Scientist: A leucine in a loop, followed by a glycine and a glutamate, marks this site on a DUF985 domain-containing protein from leotiomyceta.

The target sequence is: MQYSLALFWLPFSLAFHLPNAFNKQVQRSKTPINECSAGQIIDLLNMETSDEGGYFYQTFKDPDVVPGTNRSISTAIYYLLQGSTGQSLWHTLDAAEVWHYYAGAPLVLSVSYNNGSCGKDYVMGPDLFGGQRPQAVVEKSQWQSARSLGEWTLVGTTVAPGFDPNGQVLKPKGWEPKSCKPTQ

The starting minibinder is: MENAMDRMLRRLSARDRQIFLDNLKDPDSKADRVFDMLETKALDEVRKQARARGLSAGEADALAARAKKRHALLKDGLPYEAYEARRRRE

Backbone model:
Amino acid sequence: MQYSLALFWLPFSLAFHLPNAFNKQVQRSKTPINECSAGQIIDLLNMETSDEGGYFYQTFKDPDVVPGTNRSISTAIYYLLQGSTGQSLWHTLDAAEVWHYYAGAPLVLSVSYNNGSCGKDYVMGPDLFGGQRPQAVVEKSQWQSARSLGEWTLVGTTVAPGFDPNGQVLKPKGWEPKSCKPTQ
Amino acid sequence: MENAMDRMLRRLSARDRQIFLDNLKDPDSKADRVFDMLETKALDEVRKQARARGLSAGEADALAARAKKRHALLKDGLPYEAYEARRRRE
Repeated sequence: MQYSLALFWLPFSLAFHLPNAFNKQVQRSKTPINECSAGQIIDLLNMETSDEGGYFYQTFKDPDVVPGTNRSISTAIYYLLQGSTGQSLWHTLDAAEVWHYYAGAPLVLSVSYNNGSCGKDYVMGPDLFGGQRPQAVVEKSQWQSARSLGEWTLVGTTVAPGFDPNGQVLKPKGWEPKSCKPTQ
Repeated sequence: MENAMDRMLRRLSARDRQIFLDNLKDPDSKADRVFDMLETKALDEVRKQARARGLSAGEADALAARAKKRHALLKDGLPYEAYEARRRRE
């Protein structure tokens, strides 16, 4: 309780516990995001576990609704996936979803129609000259799954009409959509 | 001169670079797909740079083949520091 005044060079309320905690907060605020661990980002953004794997935090839910319904016209989240998680679970939404790369290692977003046609892979990342893309669209009812190629990847996703958990179909680990047969 | 493969590897943190290189051994990671995409662009860059310097198409192809051989060492497990040392000697 002796921490308030001289040590911190700041108002009395920033006592001795506060100098150590304050110094840690100041150091974290100066650290470039790509030098952070996944845990630091999850804590900073108050992220929660997601059913398909990884972590999310909803940043926006439009108070306006689709006419004649209670469904928001759009939602947006942060989504973080660690390489140690491996491939996220395959799922569909009953609305289109746009992925936006923000930071971290590149991420492979895989999509499929689950009908025997070949699926498609997008490499999400900032290196436009290397064939990465910062943005990709998953169509309504299209199957999707992702894998980070490093420690973590941070993206945003938007869903319009807004995300509805009742409109999600989620498959268990190990399930894969019917696609074209690779020769191996 | 640095191509698309060299640039991607340099821009990754050491941590993410090692994860990417380790993932080249795991076909389920799809790191090999990213590798192949970057190599295609890298070899095109090598050929274009060679032709801009006045080299023949055959000479440009030979330089691209040399770069491809060096890239393949990453799939064979060559550590990044050794890869970078070889790149600088070319």

How should I read the comparisons?

Colleague: Every structure and outcome here is computed, and none is backed by experiment. Each mutant is compared with the template, meaning the best design so far, beginning with this minibinder.

Scientist: Does K30->D, in a binder loop, retain, exceed or fall short of the template's binding?

Colleague: It is predicted to fall short. K30 only grazes target Q87, yet the aspartate mutant has no reliable placement. Target D121 is nearby, so repulsion between two acids is a plausible cause.

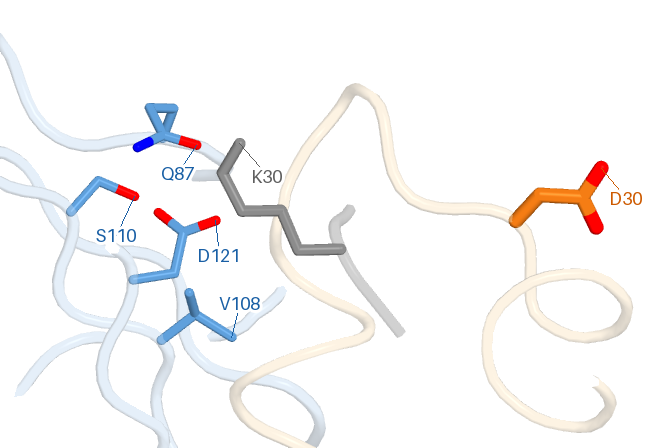
K30->D is overlaid on the template's pose near target Q87, V108, S110 and D121, with the old side chain gray, the new one orange and target residues blue. In every panel, a dashed line is a polar contact in that particular model; the discussion ignores those that don't recur across predictions.

Scientist: Is F20->W, in helix 2, likely to make the binder stickier?

Colleague: No, it is predicted to be less sticky. F20 rests against that loop leucine, target L149, while the tryptophan mutant's docking is uncertain. The larger ring may not fit the same space.

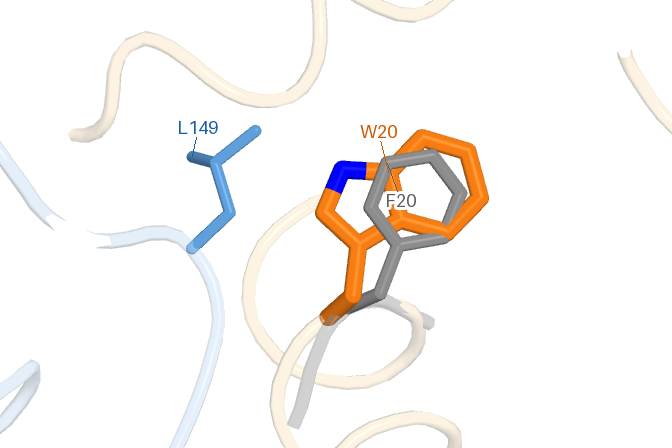
F20->W is shown beside target L149.

Scientist: Is the L12->K mutant, changed in the loop after helix 1, a better binder?

Colleague: No, it is a poorer one in the predictions. L12 lies against target P106, and with lysine no convincing complex emerges. A proline ring offers nonpolar surface and probably nothing to compensate for a charge.

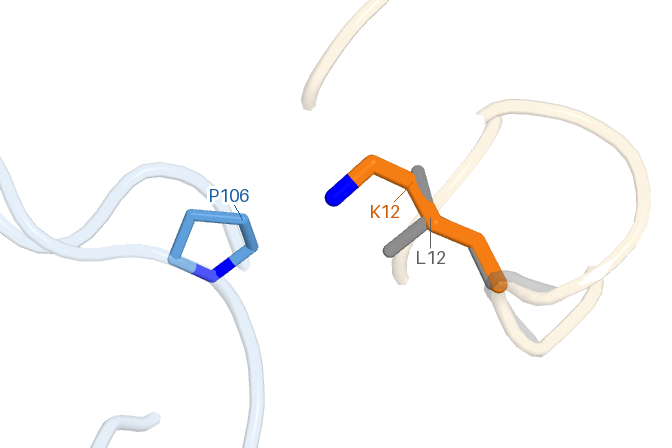
L12->K is overlaid on the template's pose beside target P106.

Scientist: Where does R33->N, in helix 3, stand against the template?

Colleague: Its predicted binding falls short. R33 forms a salt bridge with target D121, and the mutant cannot be placed with confidence. Asparagine is neutral and shorter, so it presumably cannot replace that pairing.

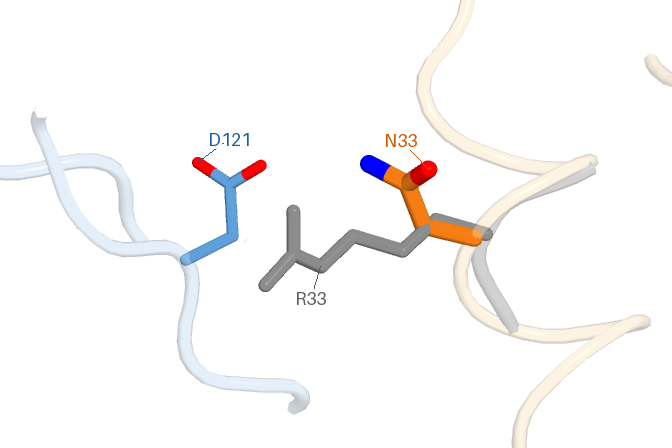
R33->N is overlaid on the template's pose beside target D121.

Scientist: Would the loop mutation D28->L make the binder stickier?

Colleague: No, expect it to be less sticky. D28 makes a backbone hydrogen bond to target R147, while the mutant has no dependable pose. Leucine has the same backbone atoms, so that contact alone doesn't explain the loss. Perhaps aspartate helps shape the loop.

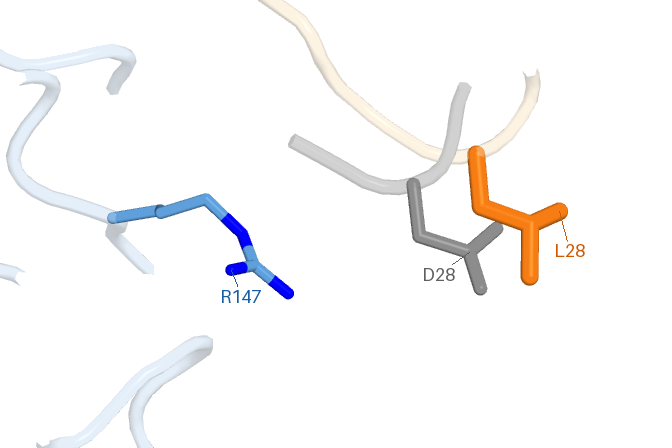
D28->L is overlaid on the template's pose beside target R147.

Scientist: Does K41->L, in helix 3, give a better binder?

Colleague: No, a poorer one, as modelled. K41 lies across target G130 and G131, and leucine leaves the binding arrangement unclear. Glycines expose polar backbone, which may suit a flexible lysine better than a branched hydrocarbon.

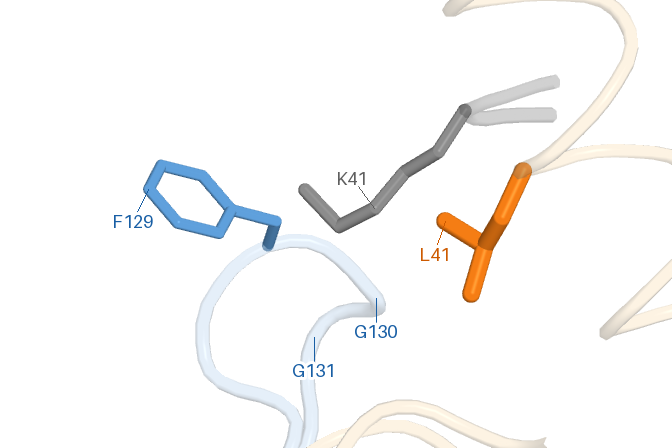
K41->L is overlaid on the template's pose near target F129, G130 and G131.

Scientist: Does F20->V match, beat or trail the template?

Colleague: It trails in predicted binding. The ring that meets target L149 is gone, and no trustworthy pose remains. With both smaller valine and larger tryptophan losing, phenylalanine's size and shape seem to matter.

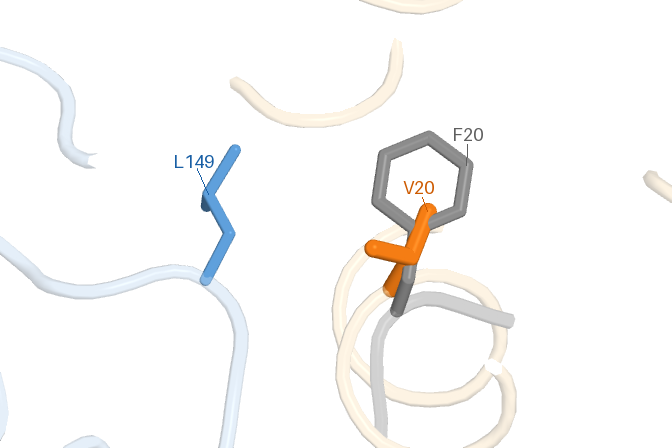
F20->V is overlaid on the template's pose beside target L149.

Scientist: Is D16->S, in helix 2, likely to make the binder stickier?

Colleague: Yes, far stickier by prediction, and this mutant becomes the template. D16 touches target A105 and G150 and hydrogen-bonds to the backbone of E151, but sits close to that glutamate's negative charge. Serine keeps the G150 contact and the hydrogen bond, probably while relieving the repulsion. Binder L12 also gains contact with target A105.

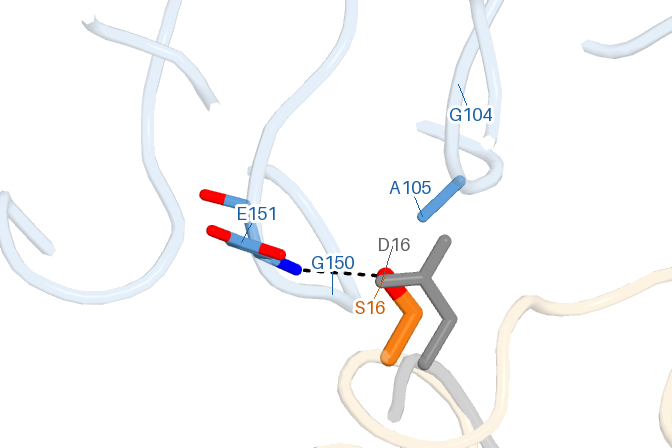
D16->S is shown with target G104, A105, G150 and E151.

Scientist: Is S16->M a better binder than this new template?

Colleague: No, it is predicted to be far poorer. Serine fits against target G150 and bonds to the E151 backbone, whereas the mutant lacks a credible pose. Methionine has no hydroxyl and is probably too bulky for so close an approach.

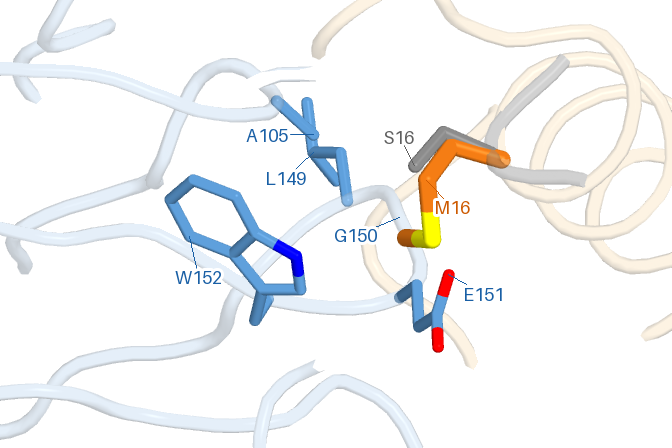
S16->M is overlaid on the template's pose near target A105, L149, G150, E151 and W152.

Scientist: Does K30->T retain the template's binding, exceed it or fall short?

Colleague: It falls far short in the computation. In this template K30 hydrogen-bonds to target S110, and with threonine the docking becomes doubtful. Threonine can form hydrogen bonds too, but likely lacks the reach.

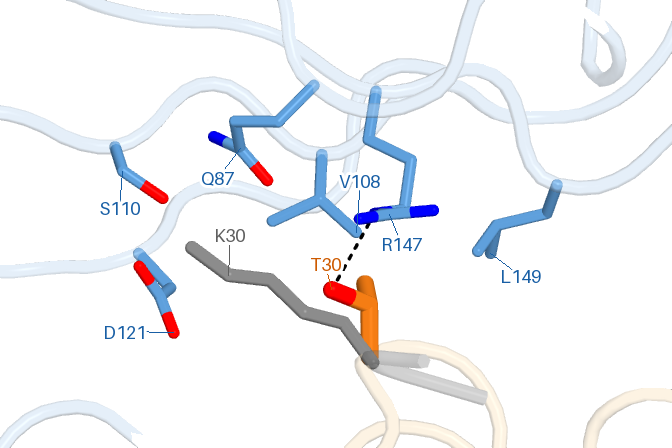
K30->T is shown with target Q87, V108, S110, D121, R147 and L149.

Scientist: Should L12->M make the binder stickier?

Colleague: Yes, it is predicted to be much stickier, and it is carried forward. The loop side chain's contact moves from target A105 to P106. Elsewhere, binder R7 gains contact with target D127, and binder K30 a salt bridge with target D121. Methionine is flexible like lysine but uncharged, which may let it settle against the proline.

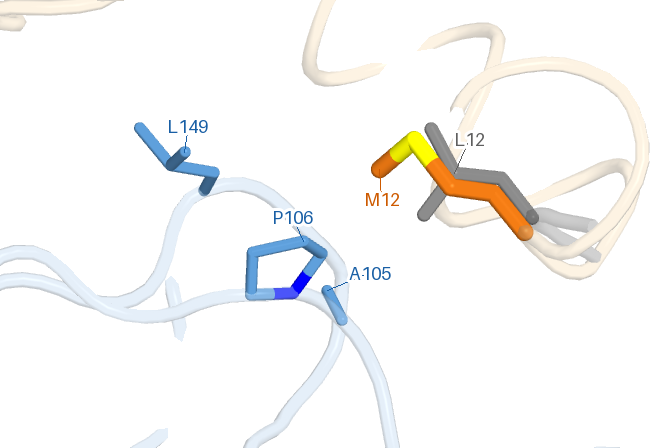
L12->M is shown with target A105, P106 and L149.

Scientist: Is the M37->L version, altered in helix 3, a better binder?

Colleague: No, their predicted binding is on par, so the template keeps M37. Methionine touches target V123 and G131, while leucine touches V108, D121 and V123. Binder L38 gains target V123 and L149, and binder K30 trades target V108, S110 and D121 for a salt bridge with E176. The gains and losses appear to cancel.

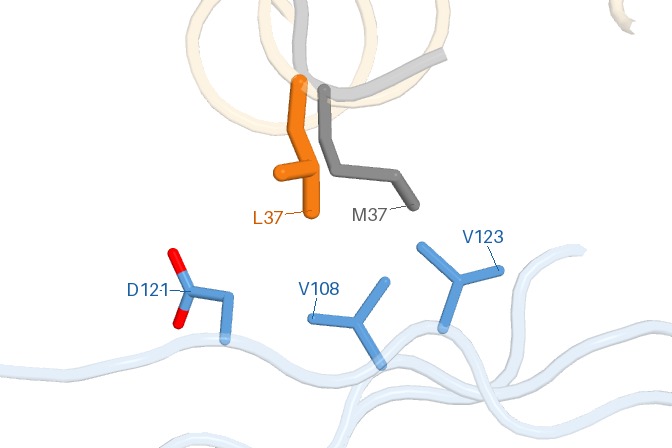
M37->L is shown near target V108, D121 and V123, with the template overlaid on the mutant's pose.

Scientist: How does L38->V, next door in helix 3, compare with the template?

Colleague: It exceeds it in predicted binding and becomes the template. Either side chain merely brushes target G130, so local contacts don't explain the gain. Binder R11 gains a salt bridge with target D127, while binder R7 and K30 lose packing against target D127 and R147, respectively. The smaller residue may let the binder sit differently.

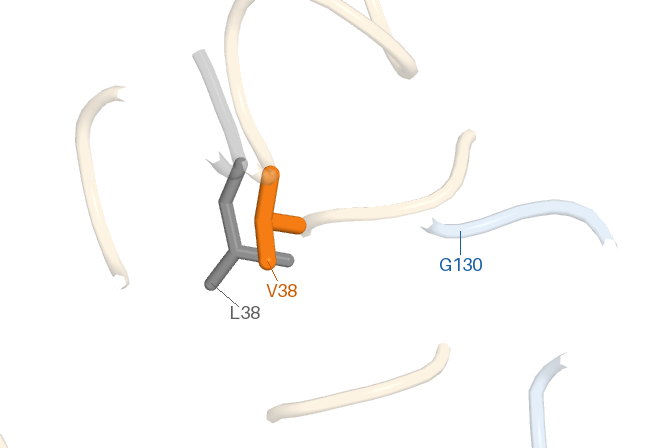
L38->V is shown beside target G130.

Scientist: Is I19->K, in helix 2, likely to add stickiness?

Colleague: No, the prediction is far less sticky. I19 covers target G150 and E151, and the lysine mutant finds no clear placement. Although a positive charge near glutamate looks attractive, isoleucine's compact nonpolar packing seems to count for more.

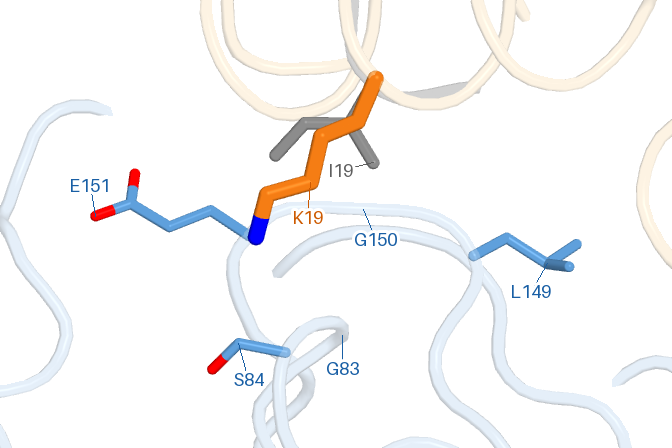
I19->K is overlaid on the template's pose near target G83, S84, L149, G150 and E151.

Scientist: Does K30->F make a better binder?

Colleague: No, a far poorer one is predicted. K30 now lies along target V108, hydrogen-bonds to S110 and pairs with D121. The mutant's pose is unresolved, and phenylalanine can supply neither polar interaction. Together with aspartate and threonine, it suggests that this position needs both reach and a positive tip.

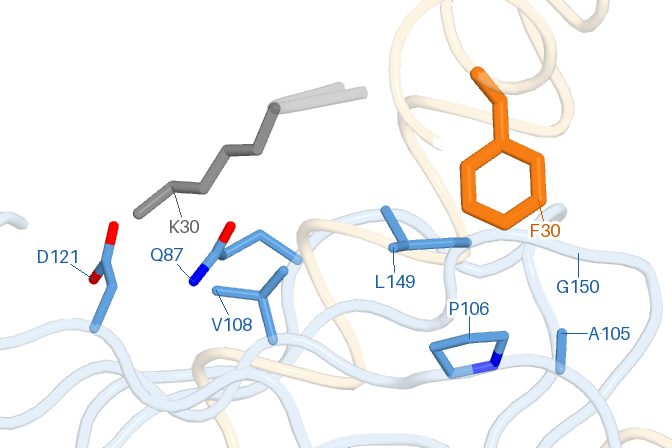
K30->F is overlaid on the template's pose near target residues including Q87, V108, D121 and L149.

Scientist: Does A31->M, in helix 3, hold, raise or lower binding?

Colleague: It lowers predicted binding. Alanine scarcely reaches target L149, whereas methionine presses on R147 and L149. Binder A4, R7 and M12 also gain contacts with target G130, D127 and L149, respectively. However, binder D28 loses its bond to target R147, and binder K30 loses target V108 and S110. The added packing apparently fails to repay those losses.

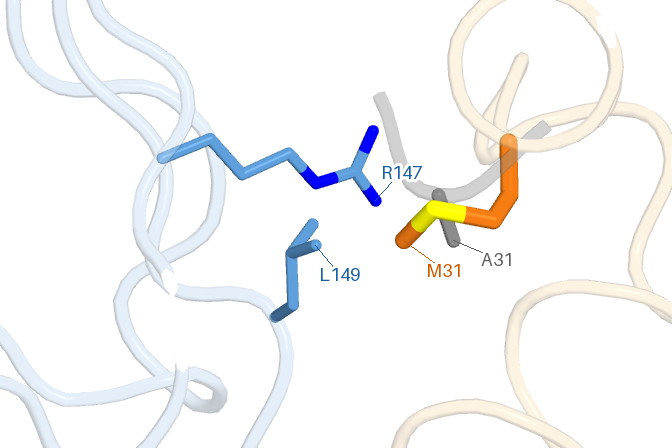
A31->M is shown near target R147 and L149, with the template overlaid on the mutant's pose.

Scientist: Would R7->M, in helix 1, make the binder stickier?

Colleague: No, it is expected to be less sticky. R7 forms a salt bridge with target D127, which methionine only skims. Binder R11 gains packing against that aspartate, but this seems not to replace the lost charge pair.

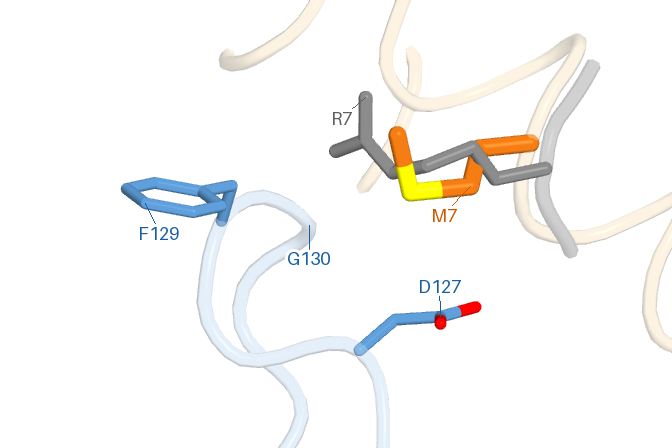
R7->M is shown with target D127, F129 and G130.

Scientist: Which design comes out best overall?

Colleague: The L12->M/D16->S/L38->V mutant, which has a confidently modelled interface and is predicted to bind far better than the start.

Its sequence is: MENAMDRMLRRMSARSRQIFLDNLKDPDSKADRVFDMVETKALDEVRKQARARGLSAGEADALAARAKKRHALLKDGLPYEAYEARRRRE

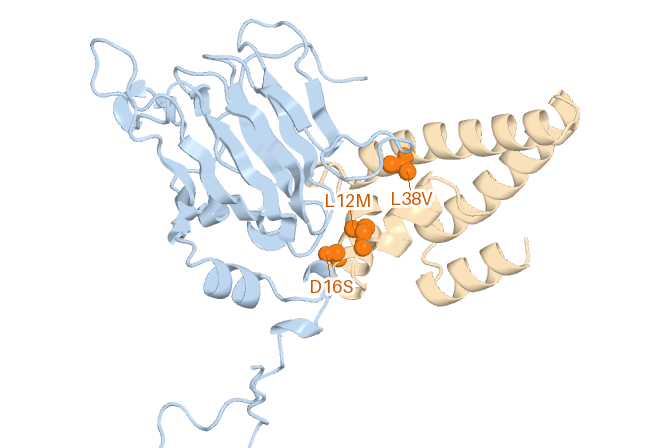
The whole final complex shows the target in pale blue and the binder in pale orange, with the side chains of L12->M/D16->S/L38->V as orange spheres.

Scientist: So what does this target want from a binder?

Colleague: The predictions favor closely fitted nonpolar side chains: binder F20 and V34 on target L149, I19 over target G150 and E151, M8 and M12 on target P106, and methionine or leucine at 37 on target V123. At binder position 16, they favor a small, neutral hydrogen-bonding residue facing the target's E151 backbone.

Around these, they favor long, positive side chains, with binder R7 and R11 meeting target D127, R15 meeting target E151, K30 reaching target S110 and D121, and K41 lying over target G130 and G131. They also prefer the binder's D28, R33 and V38, although the final contacts explain those preferences less well.

On the binder, they argue against acids at 16 and 30, lysine at 12 or 19, resizing F20, and bulk at 16 or 31. Extra contacts can leave predicted binding weaker when they come at the cost of existing hydrogen bonds.